Changes to a minibinder against 4-hydroxybenzoyl-CoA thioesterase

The starting design is a 78-residue minibinder that sets one strand and two helices against 4-hydroxybenzoyl-CoA thioesterase from Betaproteobacteria. All structures and binding effects here come from computation, not from measurement.

Target sequence: MKPSRLEFVVDFADCDPARIVYYPRYFEWFDRATERLFRERGLAWPELWAQYRLAGFPIVDAAAKFLGPSRFGDHIIIESWIGEWRNKLFQVQHRVINADQTVVEGHELRVWALRDPVNPEGMKAGPIPMEIRARFEE

Starting design: EVMSVNLTDEKFEKAKEYVKKHGSPEALKRLEKIIENYKKGRNIFGSYALYKFFNDLHYFFKEYPDLYEEIQKILFFS

Folding the sequences together gives this model.
């Protein structure tokens, strides 16, 4: 599986009082990176959610290992890929690269969440279609 | 060091207790509101509630920087 790549420069707004990236910000970046991973395979989320009647991909577990800091003005690359497919869940893996060093390793576990046809405020996990999974195997 | 995003009621109560002891009544009220909004939102807005919680907490830490190290440890590294 080929990783997607998201590249950008750390902004001042991304940083904590110690002038390094505020740790939870990485999970927002991982969400952007996950959207890109899907979009690059023709699975842009607005269309995907309408086509499959999805409520979204809520996160049920997330963790990151911090190996080094990133600072305002640093150029970073986030590499992302699907680490595992389950019946109704999928795991996204991320690697953050700064100056050719891996500085963060992260992952989240997401739900293929269908809109609940009975309760408009609800959502229900459903099986991930094989054609979706197949888009990431090439 | 490993961060885990497993936000339990126990962690929320520990964070509030710390602010009650080491912060101001206003800081405690602000943190309580942030937590309440997250709990309400996580069932309706999915992952948006989590990112809003992170952002609200970021502004909280900018306003109360003396609380930053211990609260982030309680919530994310315990």
């Amino acid at each position: 599986m080929k990783p997607s790549r998201l590249e950008f420069v750390v902004d001042f707004a991304d940083c904590d009082p110690a002038r390094i990236v505020y740790y939870p910000r990485y999970f927002e970046w991982f969400d952007r990176a996950t959207e890109r991973l899907f979009r690059e395979r023709g699975l842009a989320w607005p269309e995907l959610w309408a086509q499959y009647r999805l409520a979204g991909f809520p996160i049920v577990d997330a963790a990151a290992k911090f190996l080094g800091p990133s600072r305002f003005g640093d150029h970073i690359i986030i590499e992302s890929w699907i680490g595992e497919w389950r019946n109704k869940l999928f795991q996204v893996q991320h690697r953050v690269i700064n100056a050719d060093q891996t500085v963060v390793e992260g992952h989240e576990l997401r739900v293929w969440a269908l809109r609940d046809p009975v309760n408009p405020e609800g959502m229900k996990a459903g099986p991930i279609p094989m054609e979706i999974r197949a888009r990431f195997e090439e | 060091e490993v961060m885990s995003v497993n936000l339990t009621d126990e962690k929320f109560e520990k964070a509030k207790e710390y602010v009650k002891k080491h912060g101001s009544p206003e800081a405690l009220k602000r943190l309580e509101k942030i937590i309440e909004n997250y709990k309400k939102g996580r069932n309706i807005f999915g992952s948006y509630a989590l990112y809003k919680f992170f952002n609200d907490l970021h502004y909280f830490f900018k306003e109360y920087p003396d609380l930053y190290e211990e609260i982030q440890k309680i919530l994310f590294f315990s």

The binder's first strand pairs with a target strand, with backbone hydrogen bonds running from binder Glu1, Met3 and Val5 to target Phe66, Ala64 and Ala62. Helix 3 lays Tyr51 against target Glu28 and Asp31, and gathers Phe54, His58 and Phe61 around target Tyr22. Helix 4 and the tail reach target Asp16, Tyr23, Pro24 and Phe66. Each mutant is made from the current lead, initially the starting design, and compared with it.

1. The mutant carries M3Y, L57F and F76L. Binder Met3 nestles among target Tyr23, Pro24, Phe27 and Phe66, Leu57 grazes target Tyr22, and Phe76 rests on target Pro24. Together the changes are expected to lower affinity sharply, and they are dropped. The mutant has no reliable placement on the target. Tyrosine may be too bulky for the space around Met3, but its effect cannot be separated from the others.

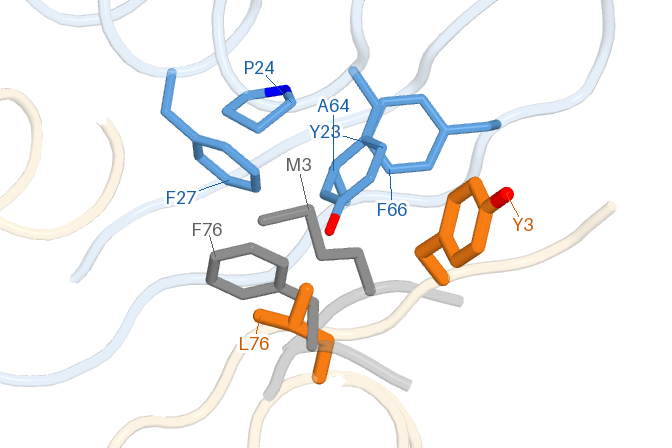
M3Y and F76L near target Tyr23, Pro24, Phe27 and Phe66, with old side chains in gray, new ones in orange and target residues in blue. Only one of the repeated predictions is pictured each time, with dashes for its possible hydrogen bonds; some don't hold up in repeat predictions, and the text doesn't count them.

2. Q72M changes a helix 4 glutamine that only brushes target Tyr23. The change is predicted to help binding greatly, and the mutant becomes the current lead. Met72 lies against target Tyr22 and Pro24. A flexible, nonpolar side chain probably covers these rings better than a polar amide does.

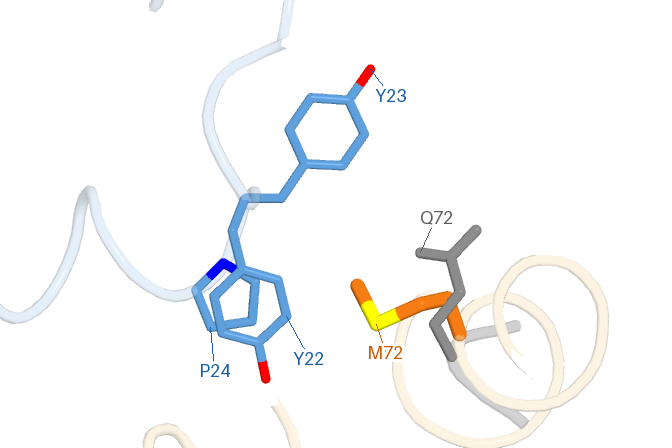
Q72M beside target Tyr22, Tyr23 and Pro24.

3. V2T comes with H58F. Binder Val2 leans on target Lys65, while His58 touches target Tyr22 and hydrogen-bonds to Arg25 and the Cys15 backbone. The computed outcome, relative to the current lead, is a loss, and neither change is kept. Phe58 contacts target Cys15 and Tyr22 but cannot make the side-chain hydrogen bonds, Thr2 only skims the target strand, and helix 4 loses contacts with target Pro17 and Pro24. The missing bonds are a plausible cause, though V2T may contribute.

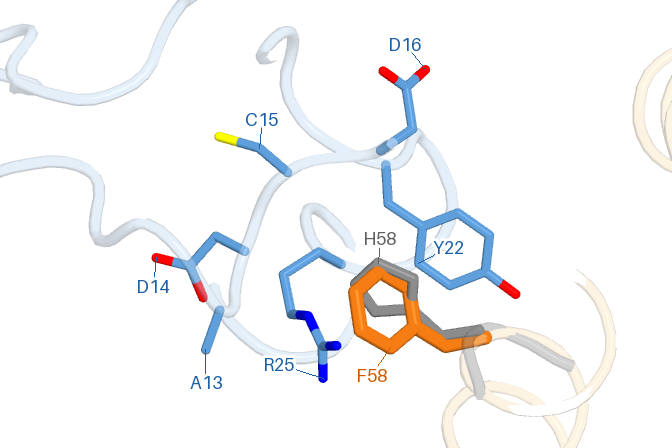
H58F with target Cys15, Tyr22 and Arg25.

4. H58V alone replaces the histidine that bridges target Cys15 and Arg25. In the prediction, this form performs worse than the current lead and is set aside. Val58 touches target Tyr22 and Arg25 without hydrogen bonding, and the bonds from binder Phe54 to target Tyr22 and binder Tyr68 to target Asp16 also disappear. New contacts from binder Leu50 and Lys62 do not compensate, suggesting that the histidine's polar ring organizes this patch.

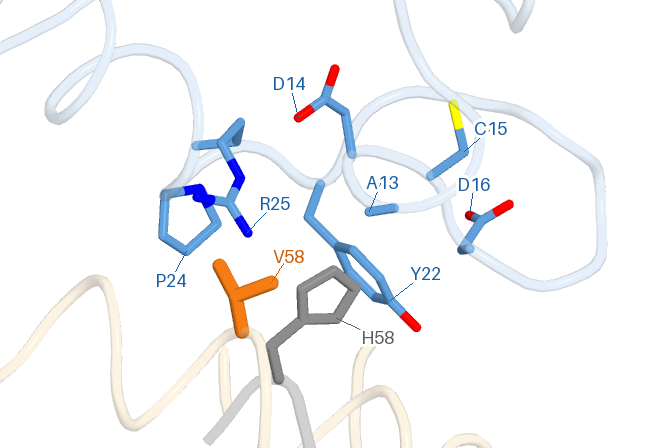
H58V with target Cys15, Asp16, Tyr22 and Arg25.

5. Y51K and F61V both fall in helix 3. Binder Tyr51 lies across target Glu28, Asp31 and Ile59 and hydrogen-bonds to Asp31, while Phe61 meets target Tyr22. Introduced into the current lead, the pair produces a predicted loss in binding and is discarded. Lys51 retains only Glu28, Val61 hardly reaches the target, and binder Tyr68 slips off target Tyr22. A positive charge near the acidic residues apparently does not repay the loss of the two rings.

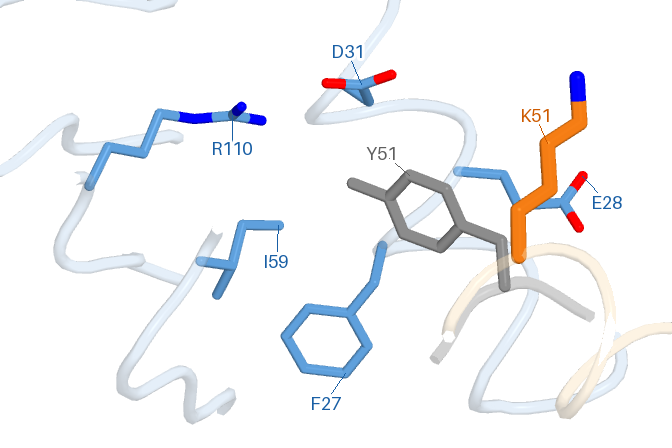
Y51K near target Phe27, Glu28, Asp31 and Ile59.

6. The changes are V5D, G46L and Y51A. Binder Val5 contacts target Phe27 and Ala62, Gly46 sits in a loop at the edge of target Pro58, and Tyr51 covers target Glu28, Asp31 and Ile59. Compared with the current lead, the set produces much looser modelled binding and is rejected. No dependable bound structure emerges. A charge in a nonpolar site, a missing ring and a less flexible loop could each be responsible.

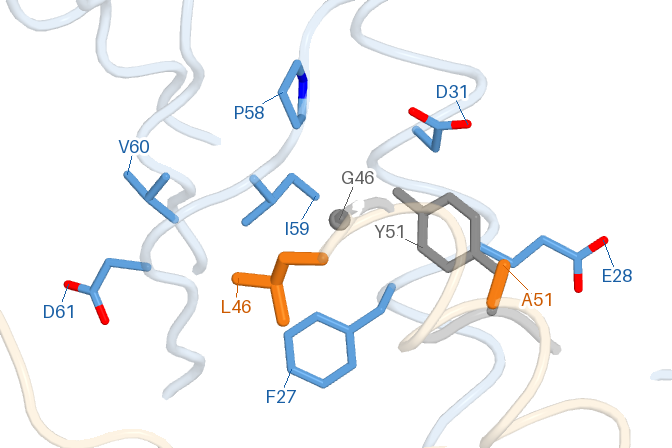
Y51A and G46L near target Glu28, Asp31, Pro58 and Ile59.

7. E1Y and V5L alter the binder strand, where Glu1 pairs with the backbone of target Phe66 and Val5 touches target Phe27 and Ala62. They are expected to lower affinity, so the lead stands. Tyr1 adds contact with target Tyr23 and Phe66, and Leu5 keeps the valine's partners. However, binder Val2 loses target Lys65 and binder Phe54 loses target Phe27, so the larger side chains may displace their neighbors.

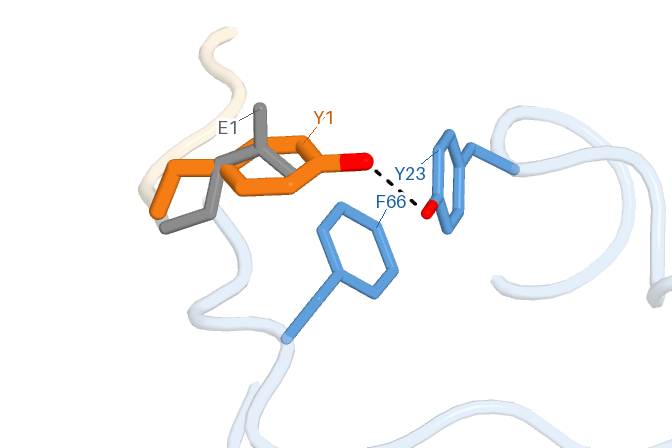
E1Y beside target Tyr23 and Phe66.

8. G41Y in helix 2 and Y48D in helix 3 replace residues with no lasting target contact. The pair is predicted to help binding, and both changes join Met72 in the current lead. Neither new residue engages the target, and binder Phe54 loses its contact with target Phe27. The contacts do not explain this gain.

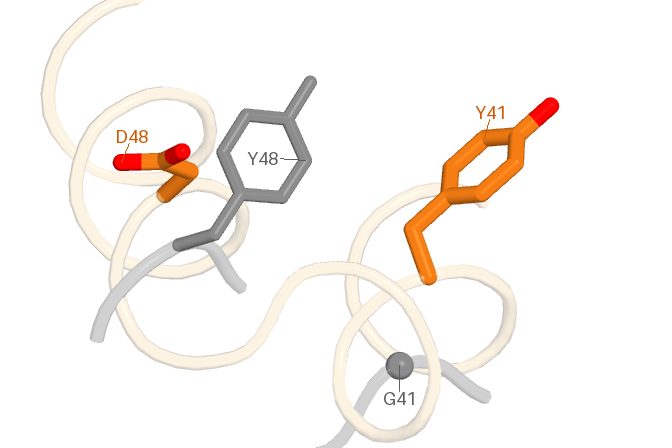
G41Y and Y48D, with no target residue close enough to draw.

9. The mutant combines E1F, M3V and L57M. Binder Glu1 pairs with target Phe66, Met3 spans target Tyr23, Pro24, Phe27 and Phe66, and Leu57 just reaches target Tyr22. Against the current lead, the computed outcome is a large loss, and nothing carries forward. Val3 keeps its backbone pairing but no longer reaches Tyr23 or Pro24, and binder Phe77 leaves target Phe66. Phe1 gains contact with Tyr23 and Phe66, while Met57 stays marginal. An underfilled site at position 3 is a likely cause, though it is not isolated here.

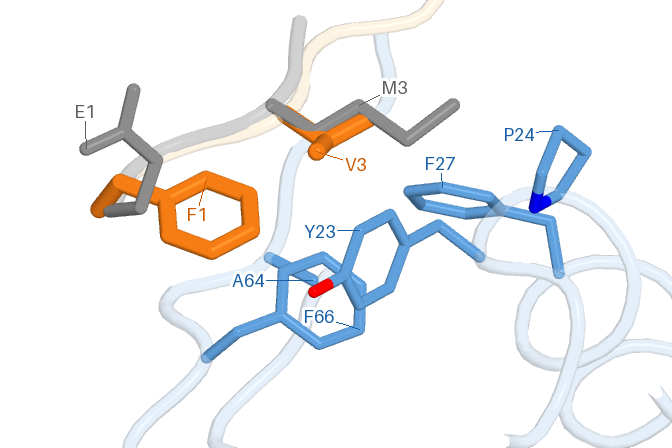
M3V and E1F with target Tyr23, Pro24, Phe27 and Phe66.

10. Y51H and Y68N replace two binder tyrosines. Tyr51 touches target Glu28 and hydrogen-bonds to Asp31, while Tyr68 bonds to target Asp16 and lies against Pro17 and Tyr22. This form is predicted to perform far worse than the current lead and is not retained. His51 holds only Glu28, Asn68 makes no sustained contact, and binder Ser47 loses its bond to the target Ile59 backbone. The smaller, more polar side chains probably leave both patches poorly covered.

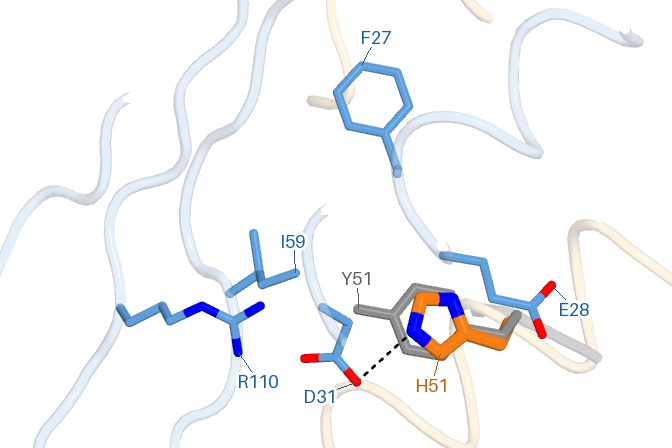
Y51H near target Phe27, Glu28, Asp31 and Ile59.

11. F54V changes the helix 3 residue whose ring rests on target Pro24 and whose backbone hydrogen-bonds to target Tyr22. Introduced into the current lead, it produces a large loss in predicted binding, so Phe54 stays. The mutant cannot be placed on the target with confidence. Valine is shorter and less favorable in a helix, so it may both uncover Pro24 and unsettle helix 3.

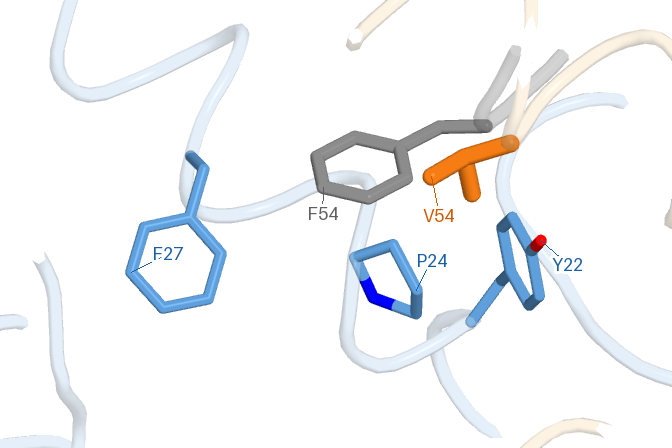
F54V laid onto the earlier design's pose, with target Tyr22, Pro24 and Phe27.

12. I71L changes a helix 4 residue that has no persistent contact with the target. Compared with the current lead, it produces roughly equivalent computed binding and is not adopted. Leu71 also stays clear of the target, although binder Met72 loses its contact with target Tyr22. A similar side chain seems to be tolerated at this position.

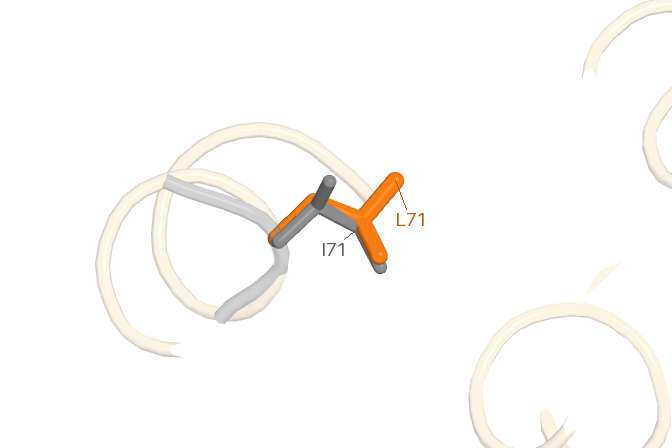
I71L, with no target residue close enough to draw.

13. V2T and V5L come with the reversion M72Q. Binder Val2 meets target Lys65, Val5 meets target Phe27 and Ala62, and Met72 covers target Tyr22 and Pro24. The set is expected to lower affinity and is dropped. Leu5 preserves its contacts, but Thr2 and Gln72 only graze the target, and binder Ser47 loses its bond to target Ile59. The result fits the value of Met72 seen in mutant 2, though the strand changes may also matter.

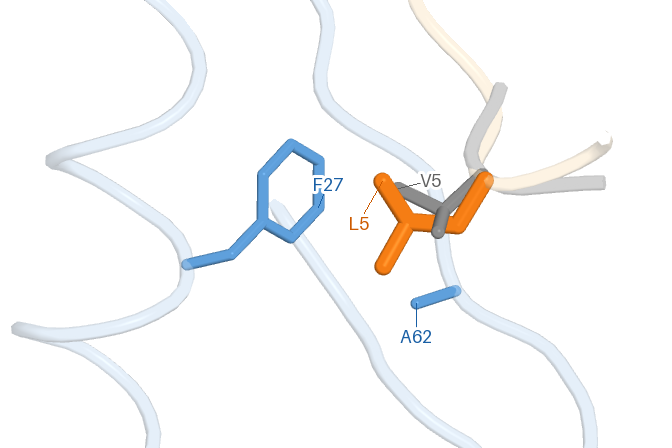
V5L beside target Phe27 and Ala62.

14. V2T and M72Q now accompany H58K. Binder Val2 touches target Lys65, Met72 touches target Tyr22 and Pro24, and His58 sits against target Asp14 and Tyr22 while bonding to Cys15 and Arg25. The combination is predicted to hurt binding badly, leaving the lead unchanged. Lys58 keeps Tyr22 and bonds to the target Ala13 backbone, but gives up the histidine's hydrogen bonds. Thr2 and Gln72 again make only glancing contact, and helix 4 parts from target Pro17. Lysine may be a poor neighbor for the positive Arg25, compounding the removal of Met72.

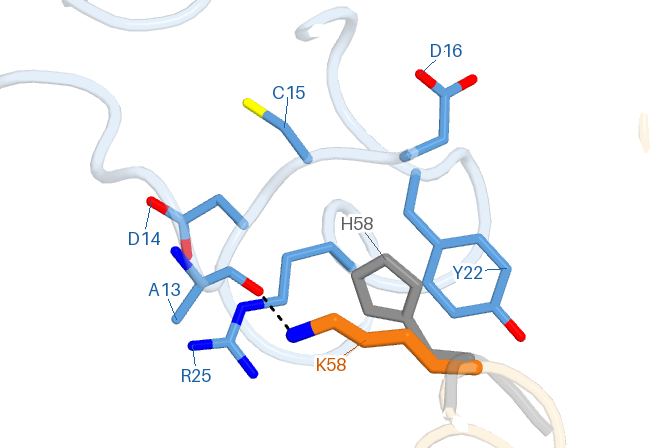
H58K with target Ala13, Asp14, Cys15, Tyr22 and Arg25.

15. M3W alone replaces the methionine lying among target Tyr23, Pro24, Phe27 and Phe66. With the current lead as the comparison, the predicted outcome is a large loss, and Met3 stays. Trp3 reaches the same partners, but binder Phe76 loses target Pro24 and binder His58 loses target Asp14. The rigid, bulky ring may fit only by pushing other parts of the binder away.

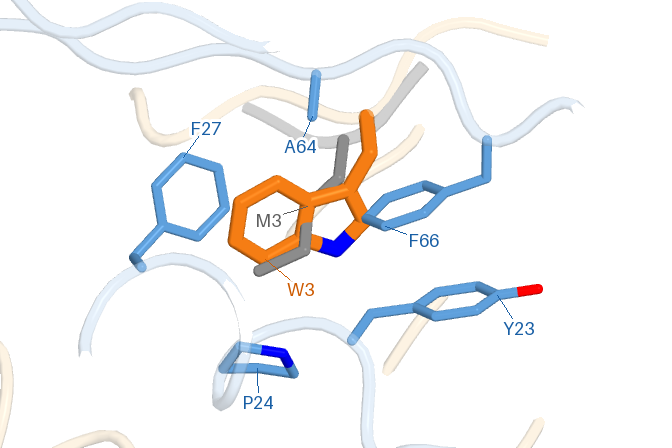
M3W among target Tyr23, Pro24, Phe27 and Phe66.

16. The changes are Y51F, N55D and E70K. Binder Tyr51 touches target Glu28 and hydrogen-bonds to Asp31, Asn55 brushes target Arg25, and Glu70 has no regular target partner. This form is predicted to perform better than the current lead and replaces it. Phe51 gives up the hydrogen bond but contacts target Phe27 as well as Glu28 and Asp31. Asp55 forms a salt bridge with Arg25, despite sitting near the like-charged Glu28, and Lys70 stays off the interface. The salt bridge and added ring contact could both contribute, but no change is tested alone.

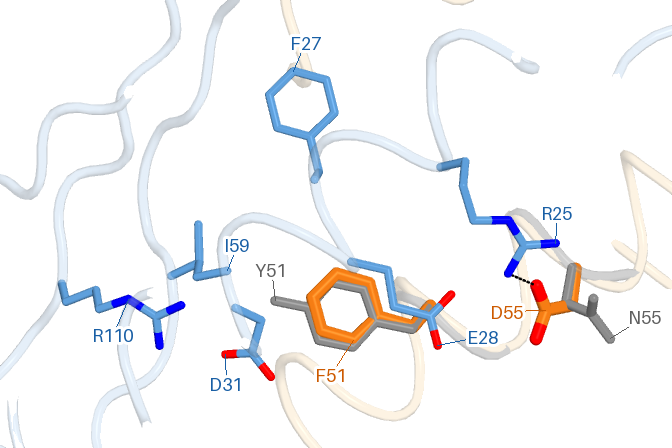
Y51F and N55D with target Arg25, Phe27, Glu28 and Asp31.

Mutant 16 is the best design overall. It carries G41Y, Y48D, Y51F, N55D, E70K and Q72M, has a confidently modelled interface, and is predicted to bind far better than the starting design.

Final design: EVMSVNLTDEKFEKAKEYVKKHGSPEALKRLEKIIENYKKYRNIFGSDALFKFFDDLHYFFKEYPDLYEKIMKILFFS

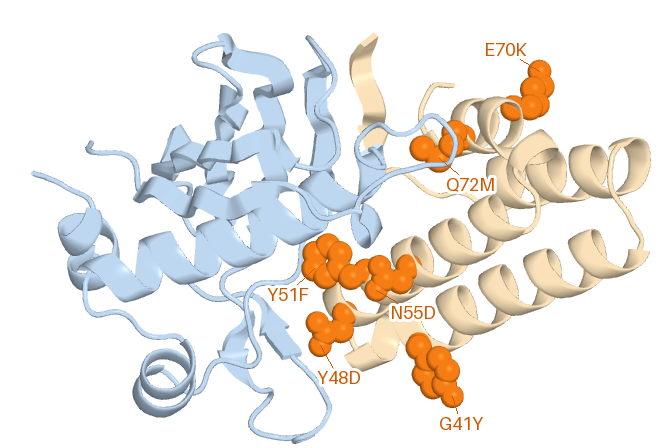
The final complex, with the target in pale blue, the binder in pale orange and side chains that differ from the start as orange spheres.

The predictions favor a binder strand paired with target Ala62 to Phe66, with methionine at binder position 3 reaching toward target Tyr23, Pro24 and Phe27. Size and flexibility appear to matter there, since tryptophan fares poorly alone, as do tyrosine and valine in combinations. Valines at binder positions 2 and 5 remain preferred, although their replacements are only seen alongside other changes.

Around target Tyr22 and Pro24, the predictions favor broad nonpolar cover, most clearly from binder Phe54 and Met72, with support from Phe61, Tyr68 and Phe76. Binder position 58 is best served by histidine, which links target Cys15 and Arg25. On less direct evidence, position 51 suits phenylalanine or tyrosine, and position 55 an acidic side chain facing target Arg25. The predictions argue against shrinking the interface rings, making nonpolar contacts polar, or trading the hydrogen bonds of His58 for packing alone.